The binding site on acylphosphatase mixes oily and charged side chains across helices and a neighboring strand. A binder has to cover the nonpolar surface without stripping water from charges that it cannot pair. Here the binder is a nanobody (VHH), edited in steps, each compared with the best design so far, called the parent sequence. All structures and binding effects are computed, and none is measured in a laboratory.

Target sequence: MEKAWAHLFIKGRVQGVFFRAFTRNVAVKLGLNGWVKNLYDGSVEAVFEGDKELIGQAIEHCRMGPPGAYVDDIEVTWEGYSGRERGFEVRY

Starting nanobody: QVQLVESGGGSVQAGGSLRLSCAASGSTSGIRIMGWYRQAPGKQRELVAAITRLGFAQYADFVKGRFTISRDNAKNTVYLQMNSLKPEDTAVYYCKAVALIAGQPYKWTDYWGQGTQVTVSS

Predicted starting complex, target first:
Amino acid sequence: MEKAWAHLFIKGRVQGVFFRAFTRNVAVKLGLNGWVKNLYDGSVEAVFEGDKELIGQAIEHCRMGPPGAYVDDIEVTWEGYSGRERGFEVRY
Amino acid sequence: QVQLVESGGGSVQAGGSLRLSCAASGSTSGIRIMGWYRQAPGKQRELVAAITRLGFAQYADFVKGRFTISRDNAKNTVYLQMNSLKPEDTAVYYCKAVALIAGQPYKWTDYWGQGTQVTVSS
């Protein structure tokens, strides 16, 4: 299984809609490490690390978003797996 | 590149049912998410339900239990079964498809249908 690290910037109406909790729940169910946080510009930033196929599924879940969200776009940057992420956190 | 054709809208009495359909045509291989949004006069467009290609469905809180989204991947068609309709469900219902751009994984484009009116009379 190929492992990877992915860095996301999630744009749209994505704050104030429980997006970070939604993202953590997705990551936990898929067994992914990383983190999620709100950015000052109104976007959400996330990192997923783990199985590359499962990261792809997590990104699709984020593109759909929780109820109340309207996701315009997700910018994704891929890197190789390094194992630097421990668990999945909501950051502030 | 993708066209969405909606059907099944119309007028119904409160407590009645309607089934909306949305068929995608054109360059459909990249479609990953399909769903339904609605917009009532004076309100913002809001999610009703969405479904992934693998069948994971999500519903807005106000419609859960009354509406069911389903998808026929072979026909590139999404359905919304709407039961126990209320006057508050009156809105224009829009089909949405979210597709990957060819050759660029995780770059997306959205397609919208023209909308179909649903009117629920008391």

Residues are numbered sequentially along each chain, not by an antibody numbering scheme.

## Step 1: L54Y

Binder L54, in CDR2, has no consistent contact with the target. As long as L54Y is included, the binder is predicted to outbind the parent sequence. The tyrosine rests against Q57 on a target helix, so its longer side chain probably reaches surface that leucine misses. The edit is carried forward.

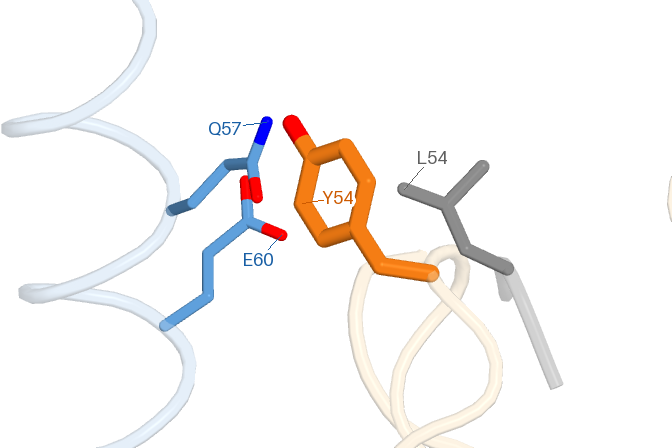
L54Y near target Q57 and E60, with the old side chain in gray, the new one in orange and target residues in blue. In every panel, a dashed line is a polar contact in that particular model; the text counts only contacts that most of the models share.

## Step 2: A50Y and D110I

Binder A50, in CDR2, touches target M64, while D110, in CDR3, forms a salt bridge with target R63. Together, A50Y and D110I render the binder far less potent in the prediction. No reliable bound structure emerges. Crowding near M64 and loss of the charge pair are both plausible causes, and this step cannot separate them. Neither edit is kept.

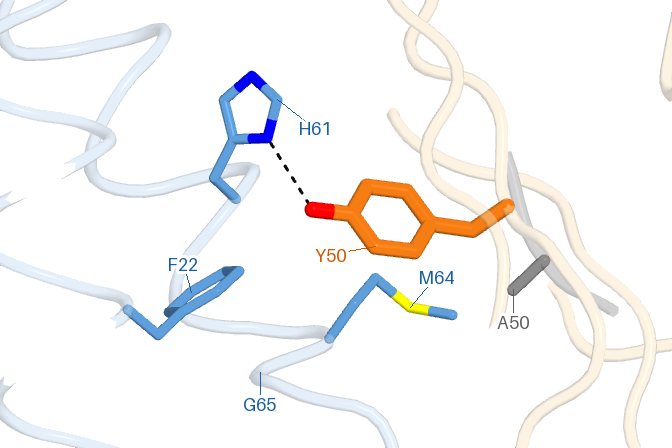
A50Y with target F22, H61, M64 and G65.

## Step 3: W108F

Binder W108, in CDR3, lies against target R63. With W108F on the binder, predicted binding is up relative to the parent sequence. Phenylalanine retains the R63 contact, while binder Y106 sits against target G56 and loses touch with V76. The smaller ring may let the loop settle more comfortably, although the contacts do not clearly explain the gain. The edit joins the parent sequence.

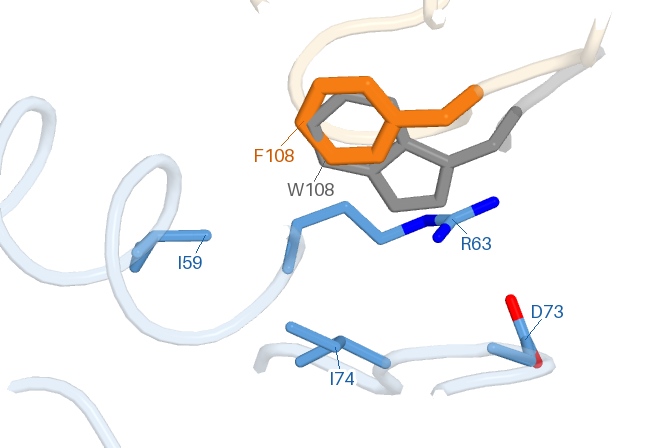
W108F with target I59, R63, D73 and I74.

## Step 4: R53Y

In the parent sequence, binder R53 in CDR2 forms a salt bridge with target E60. In our computational screen, R53Y is predicted to weaken binding. The tyrosine finds no lasting contact, which suggests that a neutral ring cannot replace a flexible, positive partner for the glutamate. R53 stays.

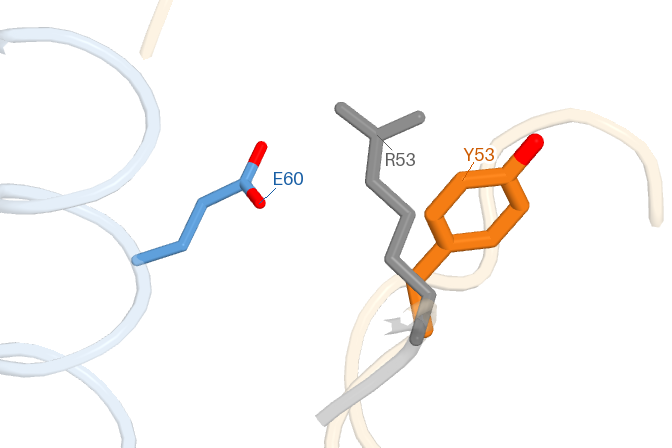
R53Y with target E60.

## Step 5: Y106L

Binder Y106, in CDR3, covers target G56 and I59 on the helix and W78 on the strand. With the parent sequence as the baseline, Y106L lowers predicted affinity. Leucine still meets I59 and W78 but no longer reaches G56. Glycine leaves the helix backbone exposed, and a flat ring probably covers that spot better than a shorter, branched chain. The edit is dropped.

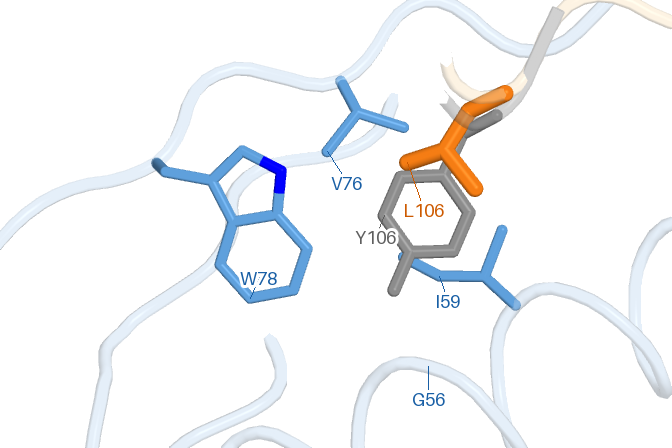
Y106L with target G56, I59, V76 and W78.

## Step 6: R32S and Y106F

Binder R32, in CDR1, lies against target E60 and forms a salt bridge with it, while Y106 covers target G56, I59 and W78. As long as R32S and Y106F are both included, the binder is expected to outbind the parent sequence by a wide margin.

S32 stays against E60 and now hydrogen bonds to it, and F106 keeps the contacts of the tyrosine. CDR2 also engages more fully: binder T52 and Y54 gain hydrogen bonds to target H61 and E60, respectively, and binder Q58 reaches target F22. Serine may leave more room around E60, and losing the hydroxyl may suit the largely nonpolar patch at W78. Neither edit is tested alone, so the credit belongs to the pair, and both are carried forward.

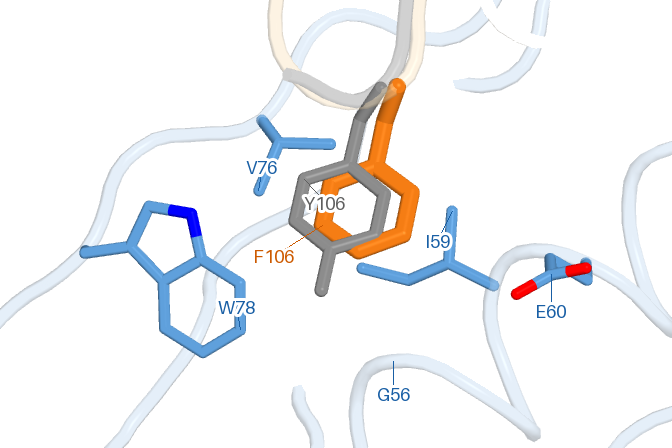
Y106F with target G56, I59, E60, V76 and W78.

## Step 7: A50Y and F108L

Binder A50 touches target M64, and F108 now rests against target E60 and R63. Combining A50Y with F108L renders the binder much less potent by prediction, and the complex cannot be modelled with confidence. A50Y is shared with step 2, which casts suspicion on bulk at that position, but removing the ring at 108 could also contribute. Both edits are discarded.

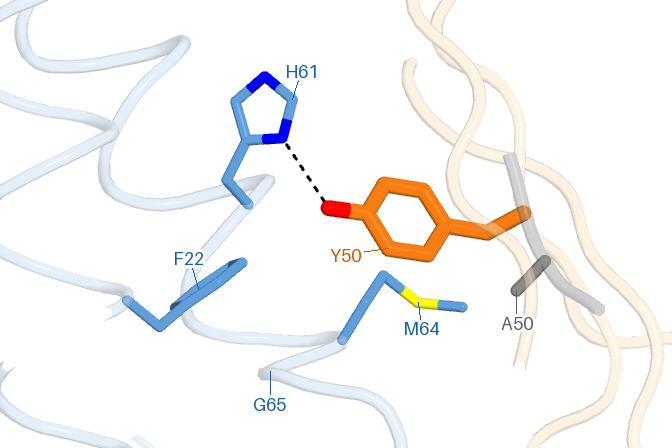
A50Y with target F22, H61, M64 and G65.

## Step 8: T52S

Binder T52, in CDR2, hydrogen bonds to target H61 and touches both H61 and M64. With T52S on the binder, computed binding is essentially flat against the parent sequence. Serine preserves the hydrogen bond and the H61 contact but gives up M64, suggesting that the threonine methyl group adds little. T52 is retained.

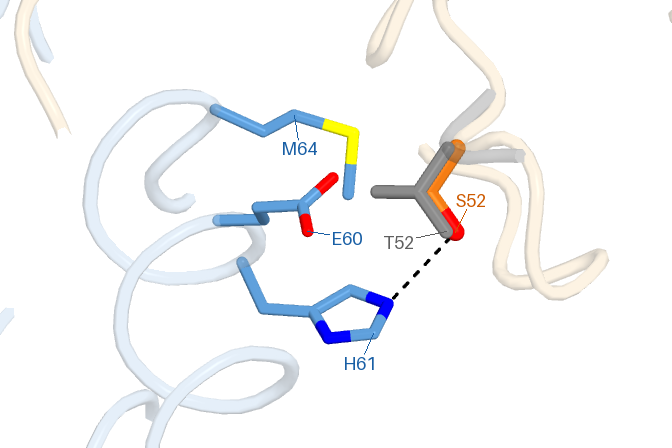
T52S with target E60, H61 and M64.

## Step 9: Y54E and Q58K

In CDR2, binder Y54 lies along target Q57, E60 and H61 and hydrogen bonds to E60. Binder Q58 touches target F22, M64 and P67. Our computational screen predicts that Y54E with Q58K weakens binding sharply, leaving the binder's placement uncertain. Glutamate would bring a like charge toward E60, and lysine would put a charge on a nonpolar patch. Either could be responsible, and neither is kept.

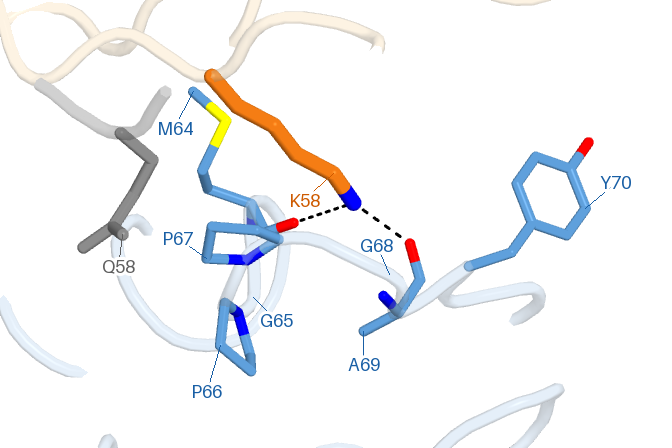
Q58K with the target stretch from M64 to Y70.

## Step 10: K107Y

Binder K107, in CDR3, forms a salt bridge with target D73 and a hydrogen bond to the backbone of I74. With the parent sequence as the baseline, K107Y greatly lowers predicted affinity. No dependable binding geometry is found. The lysine amino group probably anchors the loop to the target strand, a role that neutral tyrosine cannot fill in the same way. K107 stays.

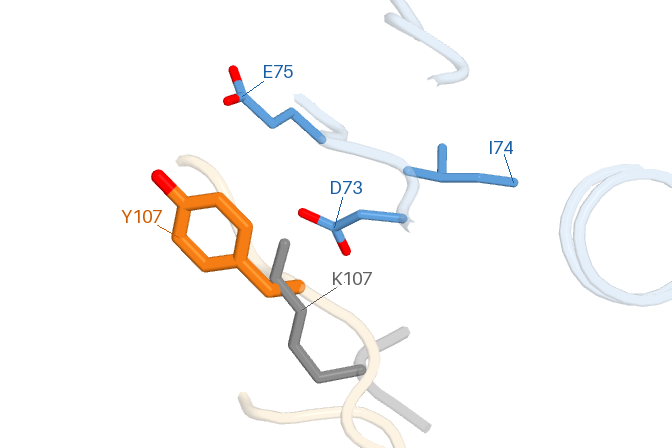
K107Y with target D73, I74 and E75.

## Step 11: V98T

Binder V98, in CDR3, touches target R63. With V98T included, the binder is predicted to track the parent sequence closely. Threonine has nearly the shape of valine and keeps the contact, so the position appears to tolerate a neutral hydroxyl without profiting from it. The parent sequence keeps V98.

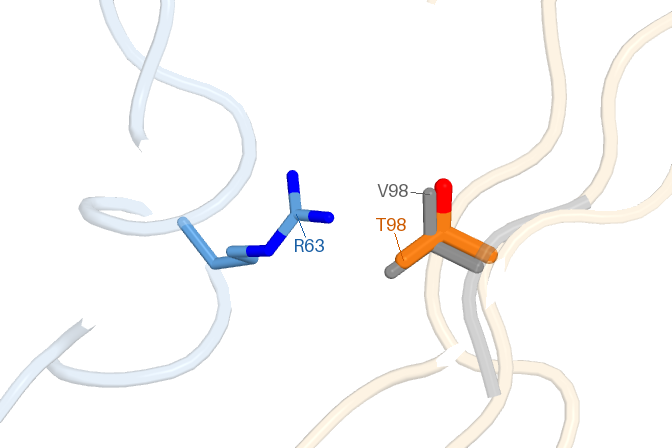
V98T with target R63.

## Step 12: Y54L

Y54L restores the starting residue in place of the binder tyrosine that meets target Q57, E60 and H61. The edit renders the binder far less potent in the model, with no trustworthy bound arrangement. Leucine offers neither the broad ring nor the hydroxyl that bonds to E60. The effect exceeds the gain in step 1, perhaps because the interface has since come to rely more on this tyrosine. Y54 stays.

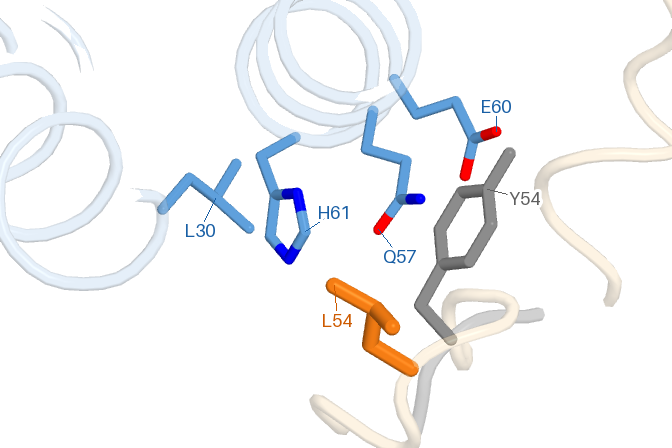
Y54L with target L30, Q57, E60 and H61.

## Step 13: R53N

Binder R53 still pairs with target E60. With R53N on the binder, predicted binding is far down from the parent sequence, and no well-defined complex results. Asparagine is polar but short and uncharged. Taken with R53Y, this suggests that the position needs the charge and reach of arginine. The edit is dropped.

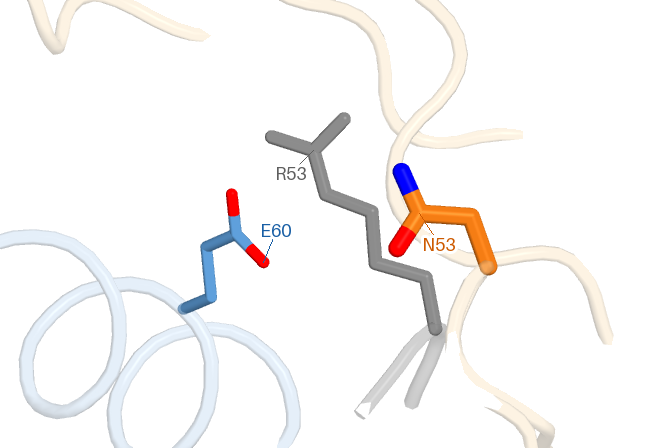
R53N with target E60.

## Step 14: V98D

Binder V98 sits against target R63. In the computational screen, V98D is predicted to weaken binding severely, and the binder has no reliable position on the target. Although aspartate could in principle pair with R63, binder D110 already does so. Since threonine is tolerated, the likely problem is the cost of burying a charge in a spot suited to a neutral, branched side chain. V98 stays.

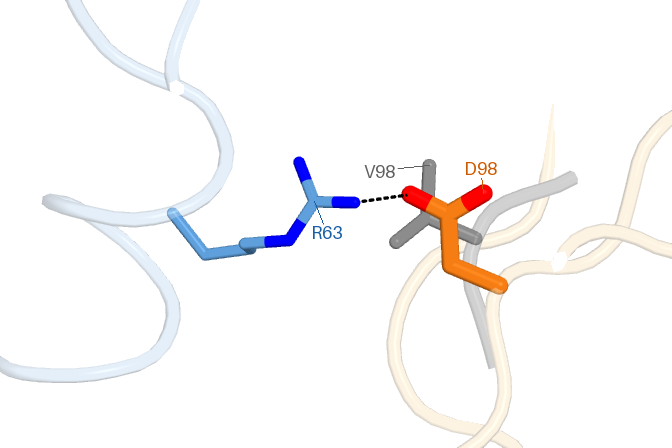
V98D with target R63.

## Step 15: A50F

Binder A50, which touches target M64, is now edited alone. Relative to the parent sequence, A50F lowers computed affinity by a large amount and yields no credible complex. The space beside M64 is probably too tight for a ring, which also fits both steps containing A50Y. A50 is retained.

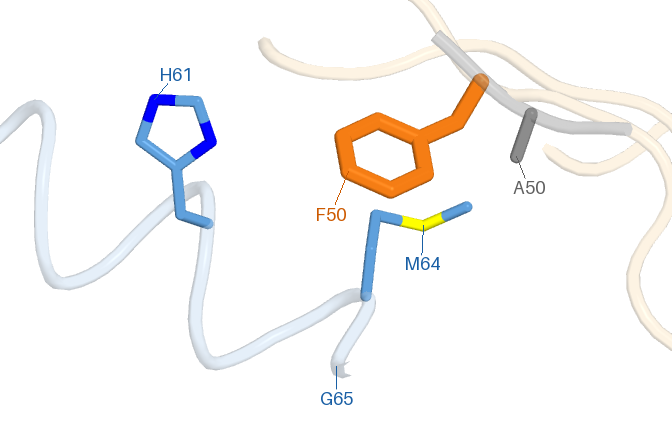
A50F with target H61, M64 and G65.

## Step 16: S32V and F108Y

Binder S32 touches and hydrogen bonds to target E60, while F108 rests against target E60 and R63. As long as S32V and F108Y are both included, the binder is predicted to underperform the parent sequence badly.

V32 touches E60 but cannot hydrogen bond through its side chain, and Y108 keeps R63 but loses E60. Binder F106 picks up target V76, but the T52 and Y54 hydrogen bonds and the Q58 contact with target F22 disappear. This suggests that the polar contacts around E60 depend on one another, although it is unclear which edit disturbs them. Neither is kept.

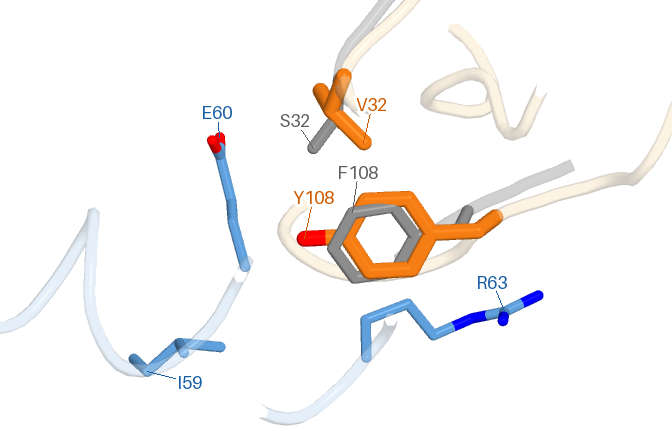
F108Y and S32V with target I59, E60 and R63.

## Final design and interface requirements

The best design is the one from step 6, carrying R32S, L54Y, Y106F and W108F. It is predicted to bind far better than the starting nanobody, and its interface is modelled with confidence.

Final nanobody: QVQLVESGGGSVQAGGSLRLSCAASGSTSGISIMGWYRQAPGKQRELVAAITRYGFAQYADFVKGRFTISRDNAKNTVYLQMNSLKPEDTAVYYCKAVALIAGQPFKFTDYWGQGTQVTVSS

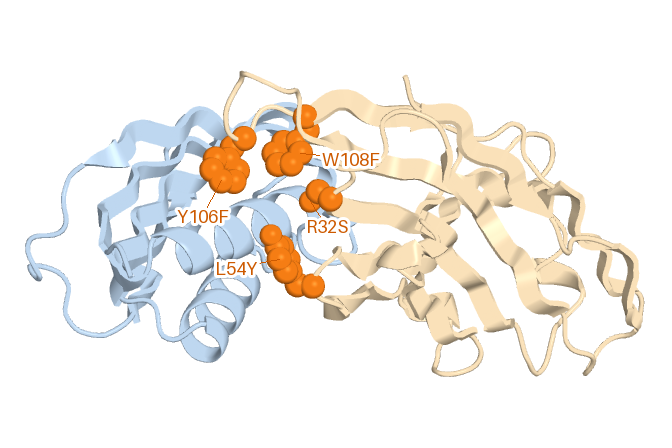
The whole final complex, with the target in pale blue, the binder in pale orange and side chains that differ from the start as orange spheres.

The predictions favor a binder that surrounds target E60 with complementary groups: arginine at 53, tyrosine at 54 and serine at 32, the last supported only by paired edits. A small hydroxyl-bearing residue at binder position 52 serves target H61, and lysine at 107 holds the target strand at D73 and I74.

They also favor phenylalanine at binder position 106, over target G56, I59 and W78, and at 108, against target E60 and R63. Target M64 appears to need a small neighbor such as alanine at 50, and R63 a compact, neutral one at 98. Binder D110 pairs with target R63, and Q58 covers target F22, M64 and P67, but neither is tested alone.

The changes to avoid, according to these predictions, are a ring at binder position 50, an acid at 98, leucine in place of the ring at 54 or 106, and loss of the positive charge at 53 or 107.